The target, a metallo-beta-lactamase domain-containing protein from Nitrososphaerota: MFVYHTPGHSKDSICLVGDGKIFSGDTLFVGNCGRIDLPGGSASELYHSLFDVLHSLDDNLVMYPGHDYGMAATSTIGNEKTTNPVMQKITEDSFVDRMGG

The starting binder, a nanobody: EVQLVESGGGLVQPGGSLRLSCAASGRTRNINIVGWFRQAPGQEREFVALIRFFNDSTDYSDSAKGRFTISRDNAKNTVYLQMNSLKPEDTGVYFCAAELLFSPGYYYWGQGTQVTVSS

Co-folded model of the target and the binder:
């Protein structure tokens, strides 16, 4: 089981990867991502966690978010790269602006 | 802060059709999903249909599939539910709801519109 530091929702947010699975905690959900408006949240940190860390992971990893807020209980990293609007790469400035409204 | 207003409900005979509208205002650029839900008296609110704003993909409940169509007008921030072949079992208050990007699991709800299917 490998640990990836994926701040954004909180400064200590992590993802756990092993056995063909990723436990994405409150960083990435099916079709959405974690909120950043609580203490310790950062849109810029979340951007880098999504695009520098999670985008580099194996497409076949089966994803288990910390909460089931989406239409399906599970998804894959590859599916999220293509269907999740928050994983569509844009500039950091644009991402931060969109999260701030 | 998204505000949703439903319209288009009414009284219709079995086999008839209605088109519901859900007009969105406020912070609409972050809308991720809009769904339609319905509630009959004494029943829990149940899912009917949804549309994802990213790619216009849709999902339907078993009772809606083949009879109802969800769509949206990109220019008007309005989501529609075309309901055909209506049955008395479709009677209820129909609500639209929106989930925003970056706020998973929180839905903004409209006030609802009444649909009554009766002979």
């Amino acid at each position: 089981m490998f640990v990836y530091h994926t701040p954004g929702h909180s400064k200590d947010s992590i993802c756990l990867v092993g056995d063909g699975k990723i436990f994405s905690g409150d960083t990435l959900f099916v079709g959405n991502c974690g909120r950043i408006d609580l203490p310790g949240g950062s849109a810029s940190e979340l951007y880098h966690s999504l695009f520098d860390v999670l985008h580099s992971l194996d497409d076949n990893l089966v994803m288990y978010p910390g909460h089931d807020y989406g239409m399906a209980a599970t998804s894959t990293i590859g599916n999220e790269k293509t269907t999740n609007p928050v994983m569509q790469k844009i500039t950091e400035d644009s991402f931060v602006d969109r999260m701030g409204g | 802060e998204v505000q949703l207003v439903e319209s288009g409900g009414g009284l219709v005979q079995p086999g008839g059709s209605l088109r519901l509208s859900c007009a969105a205002s406020g912070r609409t650029r972050n809308i991720n999903i809009v769904g339609w839900f319905r509630q009959a008296p004494g029943q829990e609110r149940e899912f009917v249909a949804l549309i994802r704003f990213f790619n216009d993909s849709t999902d339907y409940s078993d009772s809606a599939k083949g009879r109802f169509t969800i769509s949206r007008d990109n220019a008007k921030n309005t989501v529609y539910l075309q309901m055909n072949s209506l049955k008395p079992e479709d009677t209820g208050v129909y609500f639209c709801a929106a989930e925003l990007l970056f706020s998973p699991g929180y839905y903004y709800w409209g006030q609802g519109t009444q649909v009554t299917v009766s002979s």

The site is mostly loops: target residues Phe29 to Arg35, Asp37, Tyr69 to Ala73, Pro85 and Val86, with Thr83, Arg98 and Met99 contributed by helices. Numbering runs sequentially along each chain and follows no antibody scheme. All structures and outcomes here are computed, and none has been confirmed by experiment. Edits are made to the working design, the best binder so far.

In the starting binder, Phe54 of CDR2 rests against target Thr83, Pro85 and Gln88. In CDR3, Ser103 grazes target Asn32, and Pro104 sits among target Phe29, Asn32, Cys33 and Tyr69. If Phe54Gly+Ser103Thr+Pro104Leu were made, would predicted binding suffer?

Yes, severely. The binder can no longer be placed reliably, so its new contacts are unknown. Losing an aromatic ring and a loop-stiffening proline together may remove both contact surface and shape.

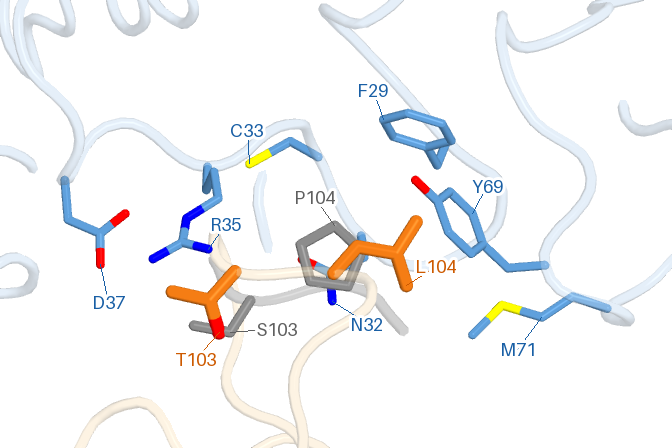
Pro104Leu and Ser103Thr near target Phe29, Asn32, Cys33 and Tyr69, with old side chains gray, new ones orange and target residues blue. Throughout, dashed lines are the polar contacts of just the one model drawn; the text counts only contacts that most of the models share.

Binder Asp59 in CDR2 has no lasting contact, while Leu100 in CDR3 hydrogen-bonds through its backbone to target Asn32. Does Asp59His+Leu100Tyr impair modelled binding?

No, it improves it, and this becomes the working design. His59 just reaches target Ala72, Tyr100 keeps the backbone bond, and binder Leu101 gains contact with target Asn32 and Val86. The new side chains touch little themselves, so the benefit may come from how CDR3 settles.

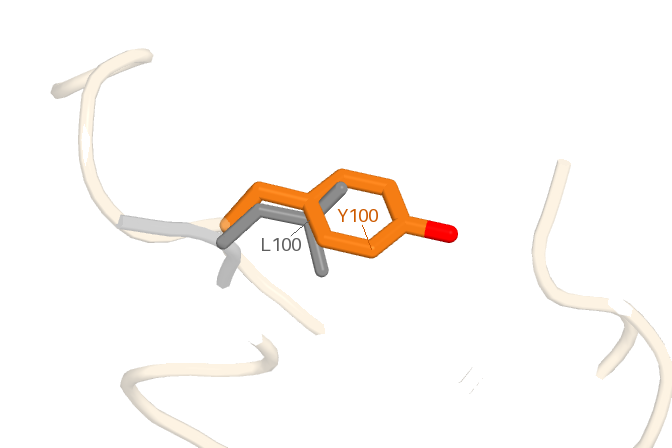
Leu100Tyr, with no target residue near enough to draw.

Binder Arg52 in CDR2 brushes target Val30, Gly31 and Met71. Phe54 lies against target Thr83, Pro85 and Gln88, and Leu101 against target Asn32, Pro85 and Val86. Is Arg52Tyr+Phe54Tyr+Leu101Pro predicted to bind worse than the working design?

Yes, far worse, and no dependable arrangement emerges. Proline at 101 could distort a stretch whose backbone bonds to target Asn32, though the CDR2 edits may also contribute.

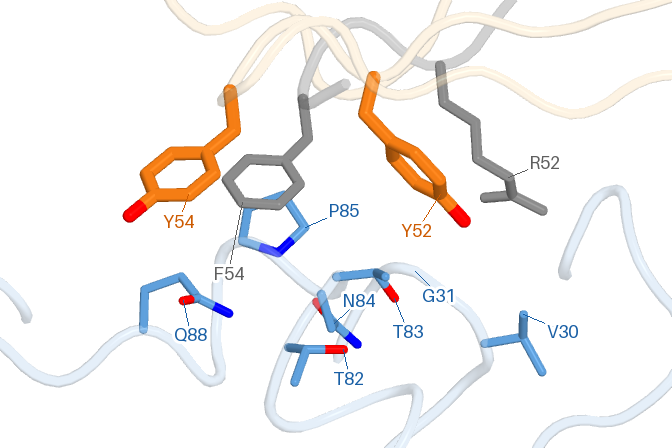
Phe54Tyr and Arg52Tyr near target Val30, Gly31, Thr83 and Pro85.

Binder Phe102 bonds through its backbone to target Asn32 and nestles among target Cys33, Val86, Arg98 and Met99. Arg52 has its light contacts, and Asn55 skims target Thr83. If Arg52Tyr+Asn55Asp+Phe102Glu were made, would binding be expected to suffer?

Yes, greatly, leaving the binder's position uncertain. A likely contributor is glutamate at 102, which would have to shed water to bring its charge into a largely nonpolar pocket.

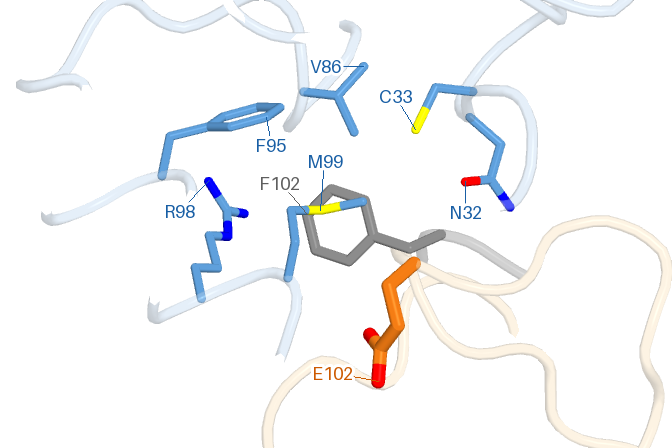
Phe102Glu among target Cys33, Val86, Phe95, Arg98 and Met99.

Binder Phe54 and Leu101 both cover target Pro85 and residues around it. Does Phe54Arg+Leu101Asn impair computed binding?

Yes, heavily, and the complex cannot be modelled with confidence. Both edits put polar groups where nonpolar ones met the target's proline ring, which suggests that this patch prefers a hydrophobic cover.

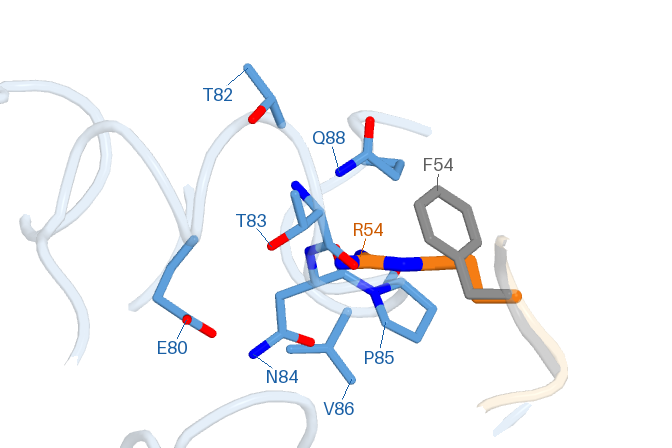
Phe54Arg, laid onto the earlier design's pose, near target Thr83, Pro85 and Gln88.

Binder Phe102 occupies the pocket beside target Val86 and Met99, Ser103 grazes target Asn32, and Tyr106 hydrogen-bonds to target Arg35. Is Phe102Tyr+Ser103Tyr+Tyr106Trp worse in predicted binding than the working design?

No, it is better, and all three edits carry forward. Tyr102 keeps the pocket contacts and backbone bond, and Tyr103 lies against target Arg35. Trp106 bonds to the backbone of target Tyr69 and rests on Tyr69 and Met71. Meanwhile, binder Tyr107 loses its own bond to that backbone, and Leu101 its contact with target Asn32. The larger rings at 103 and 106 plausibly repay those losses by covering more surface.

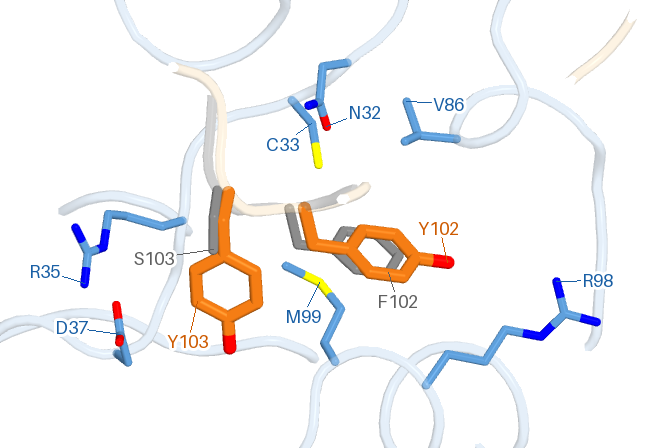
Phe102Tyr and Ser103Tyr near target Asn32, Arg35, Val86 and Met99.

Binder Tyr102 now fills that pocket, Tyr103 meets target Arg35, and Asn55 still skims target Thr83. If Asn55Asp+Tyr102Trp+Tyr103Phe were made, would modelled binding suffer?

Yes, it would. Trp102 and Phe103 keep their predecessors' partners, while Asp55 makes no stable contact. Binder Arg52 gains a bond to the backbone of target Thr83, but Trp106 no longer rests on target Tyr69 and Met71. A bulkier ring at 102 may shift the loop at the expense of residues farther along.

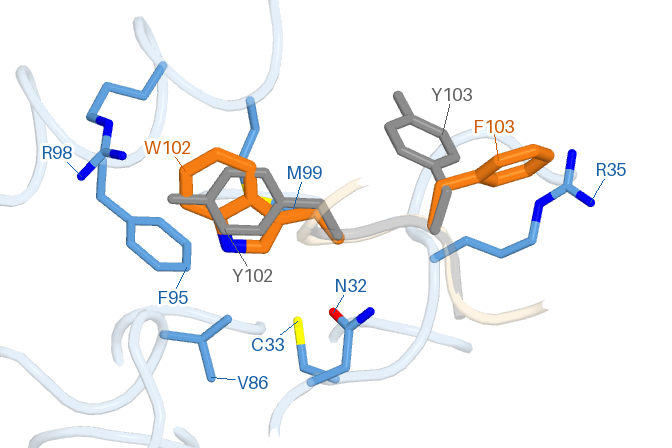
Tyr102Trp and Tyr103Phe near target Cys33, Arg35, Val86 and Arg98.

Next to binder Tyr102 in the pocket and Tyr103 on target Arg35, Pro104 touches target Phe29, Asn32, Cys33 and Tyr69. Does Tyr102Phe+Tyr103Leu+Pro104His impair predicted binding?

Yes, it does. Phe102 adds contact with target Phe95 and Leu103 still meets target Arg35, but His104 misses target Cys33, and binder Trp106 loses its bond to target Tyr69. Phenylalanine served at 102 earlier, so suspicion falls more on the lost ring at 103 or histidine's fit in proline's place.

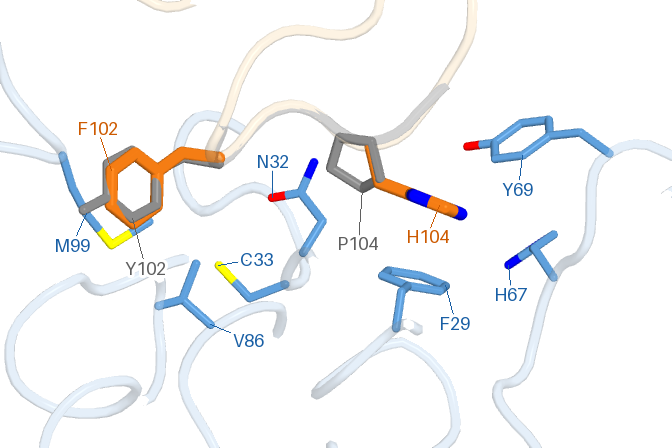
Tyr102Phe and Pro104His near target Phe29, Asn32, Cys33 and Tyr69.

The binder's own Asn32, in CDR1, hydrogen-bonds to the backbone of target Gly31, and its Leu50, in CDR2, leans on target Met71. Is Asn32Gln+Leu50Trp expected to bind worse than the working design?

Yes, worse. Both contacts survive, Gln32 also reaches target Pro85, and Trp50 adds a bond to the backbone of target Met71. These contacts do not explain the decline.

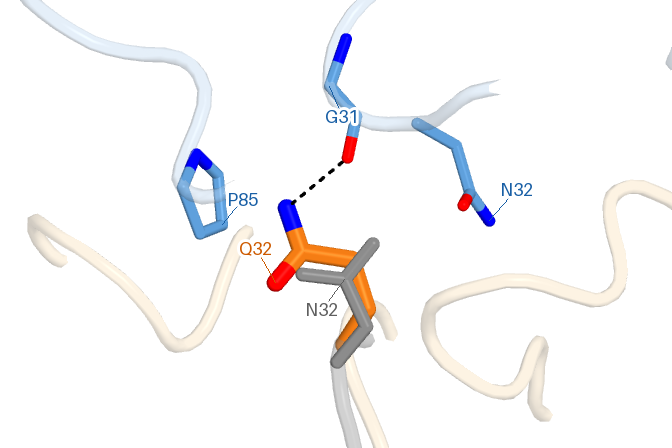
Binder Asn32Gln beside target Gly31, Asn32 and Pro85.

Binder Val34 in CDR1 makes no consistent contact, Leu50 meets target Met71, and Phe54 covers target Thr83, Pro85 and Gln88. If Val34Ile+Leu50Val+Phe54Tyr were made, would computed binding suffer?

No, it would improve, and this becomes the working design. Ile34 stays out of the interface, Val50 still meets target Met71, and Tyr54 trades target Gln88 for Gly31. Binder His59 now also rests on Met71. The smaller valine may let its neighbors close around that methionine, although no edit is isolated.

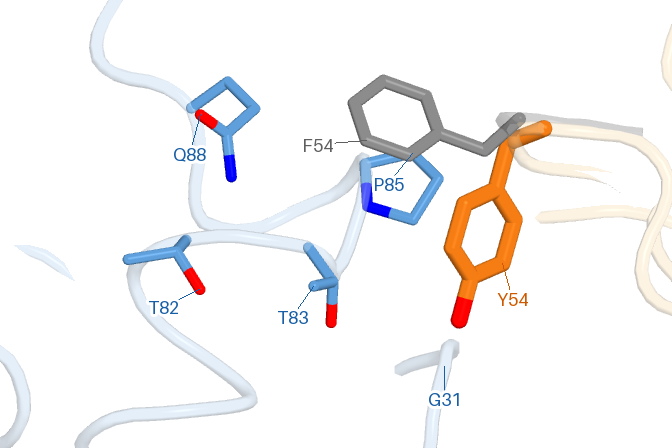
Phe54Tyr near target Gly31, Thr83, Pro85 and Gln88.

Binder Arg52 now lies against target Val30 and bonds to its backbone. Leu101 covers target Pro85 and Val86, and Tyr103 meets target Arg35. Does Arg52Tyr+Leu101Ser+Tyr103Lys impair predicted binding?

Yes, drastically, with no trustworthy placement of the binder. Each edit has a plausible cost: tyrosine may miss arginine's bond, serine offers little nonpolar surface, and lysine brings a positive charge toward target Arg35.

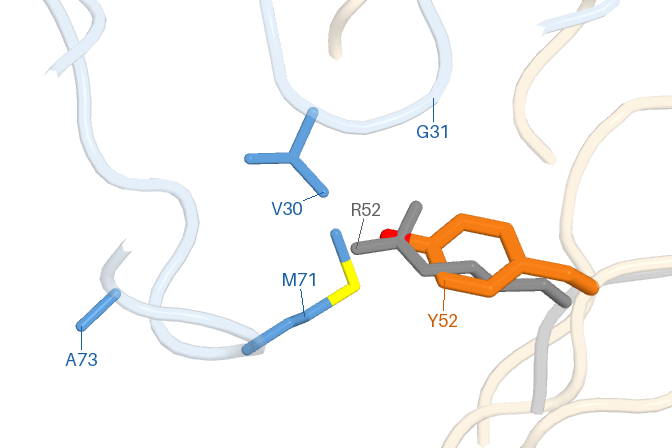
Arg52Tyr near target Val30, Gly31, Met71 and Ala73.

Binder Tyr102 sits by target Cys33, Val86, Arg98 and Met99, and Pro104 in the niche by target Phe29 and Tyr69. Is Tyr102Phe+Pro104Arg worse in modelled binding than the working design?

Yes, much worse, and the model is too uncertain to show contacts. Since other designs dock with Phe102, the likelier cause is a long, charged arginine in a space suited to compact proline.

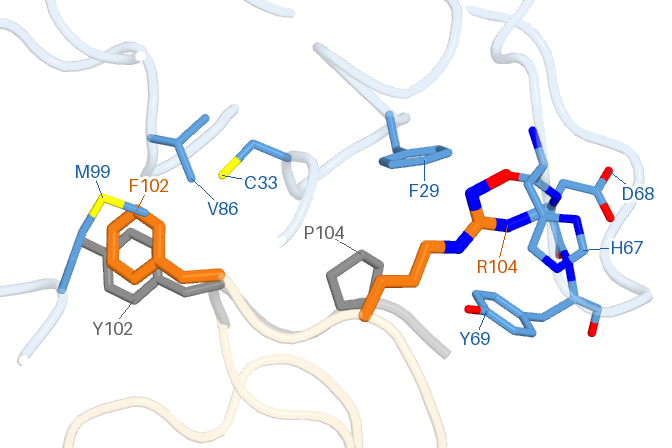
Tyr102Phe and Pro104Arg near target Phe29, Cys33, Tyr69 and Val86.

Binder Tyr54 covers target Gly31, Thr83 and Pro85, Pro104 holds its niche, and Gly105 brushes target Tyr69. If Tyr54Met+Pro104Leu+Gly105Val were made, would binding be expected to suffer?

Yes, badly, and no convincing complex forms in the prediction. Proline followed by glycine often supports a tight turn, which leucine and valine may not reproduce. Losing the ring at 54 could add to the cost.

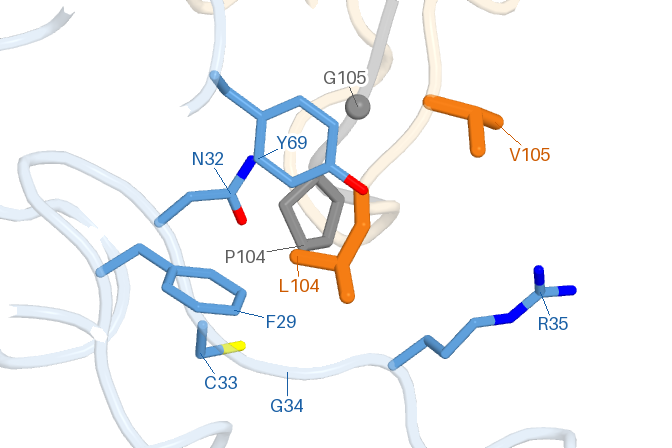
Pro104Leu and Gly105Val near target Phe29, Cys33, Arg35 and Tyr69.

Binder Arg52 bonds to target Val30, Tyr102 fills its pocket, and Tyr103 lies along target Arg35. Does Arg52Pro+Tyr102Phe+Tyr103Thr impair computed binding?

Yes, sharply. Pro52 touches target Met71 in place of Val30, Phe102 adds target Phe95, and Thr103 only grazes target Asn32 and Arg35. Binder Asn30 gains a bond to the backbone of target Arg98, and binder Ile33 replaces framework Phe47 against target Met71. Binder Tyr54 loses target Thr83, and Trp106 its bond to target Tyr69. Such scattered changes suggest that the whole binder shifts when positions 52 and 103 lose their grip.

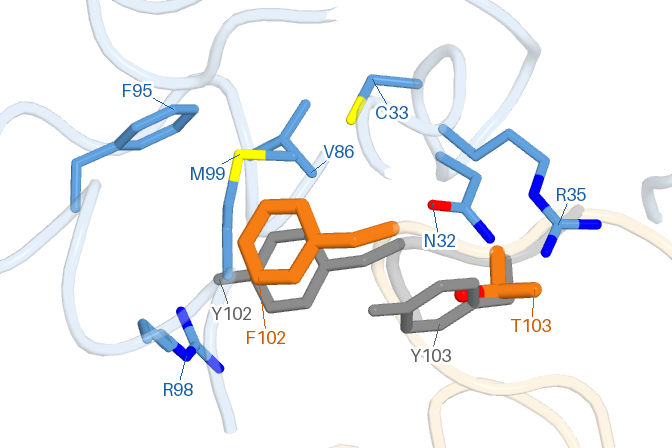
Tyr102Phe and Tyr103Thr near target Asn32, Arg35, Phe95 and Met99.

Binder Tyr54 rests on target Gly31, Thr83 and Pro85, while Pro104 and, more lightly, Gly105 meet target Tyr69. Is Tyr54Ser+Pro104Leu+Gly105Asn predicted to bind worse than the working design?

Yes, far worse, with the binder's position unresolved. Asparagine can often stand in for glycine in a turn, but any such help appears insufficient when both the proline and the ring at 54 are gone.

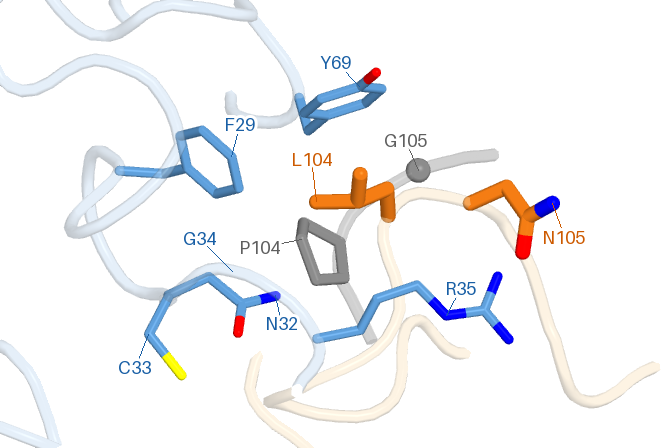
Pro104Leu and Gly105Asn near target Phe29, Asn32, Gly34 and Tyr69.

Binder Glu99 in CDR3 hydrogen-bonds to target Asn32, which Pro104 also touches from its niche. If Glu99Asn+Pro104Leu were made, would predicted binding suffer?

Yes, severely, and no reliable docking results. The shorter asparagine may fall short of target Asn32. Every design carrying Pro104Leu fares this way, which implicates that edit, although it never appears alone.

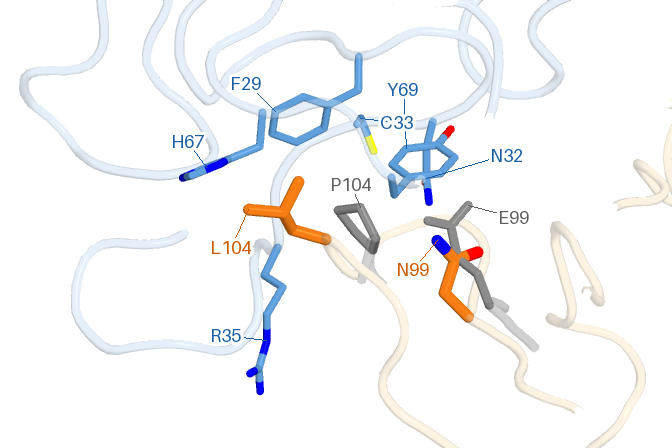
Pro104Leu and Glu99Asn near target Phe29, Asn32, Arg35 and Tyr69.

The best design overall carries Val34Ile+Leu50Val+Phe54Tyr+Asp59His+Leu100Tyr+Phe102Tyr+Ser103Tyr+Tyr106Trp. It is predicted to bind far better than the start, with moderate confidence in its interface.

Its sequence: EVQLVESGGGLVQPGGSLRLSCAASGRTRNINIIGWFRQAPGQEREFVAVIRFYNDSTHYSDSAKGRFTISRDNAKNTVYLQMNSLKPEDTGVYFCAAEYLYYPGWYYWGQGTQVTVSS

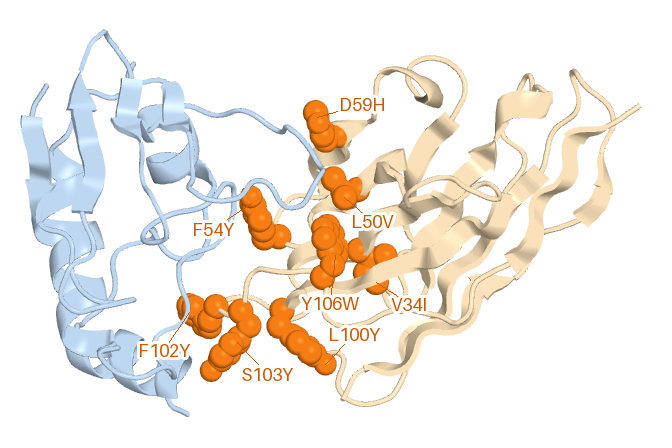
The whole final complex, with the target pale blue, the binder pale orange and side chains that differ from the start as orange spheres.

The predictions favor a binder whose CDR3 holds target Asn32 through Glu99 and the backbones of positions 100 and 102. Around these bonds, they favor nonpolar Leu101 on target Pro85 and Val86, and tyrosine or phenylalanine at 102 in the pocket of target Cys33, Val86, Arg98 and Met99. The preferred loop continues with Tyr103 on target Arg35, a compact Pro104 and Gly105, and Trp106 on target Tyr69 and Met71.

In CDR2, they favor Arg52 at target Val30, an aromatic ring at 54 over target Pro85, and a small Val50 that joins His59 and framework Phe47 around target Met71. In CDR1, binder Asn32 keeps its bond to target Gly31.

Because the edits come in groups, each preference is an inference. On that footing, the predictions argue against replacing Arg52 or Pro104, against polar residues or proline at 101, against charge at 102 or 103, and against tryptophan's bulk at 50 or 102, even where it keeps or adds contacts.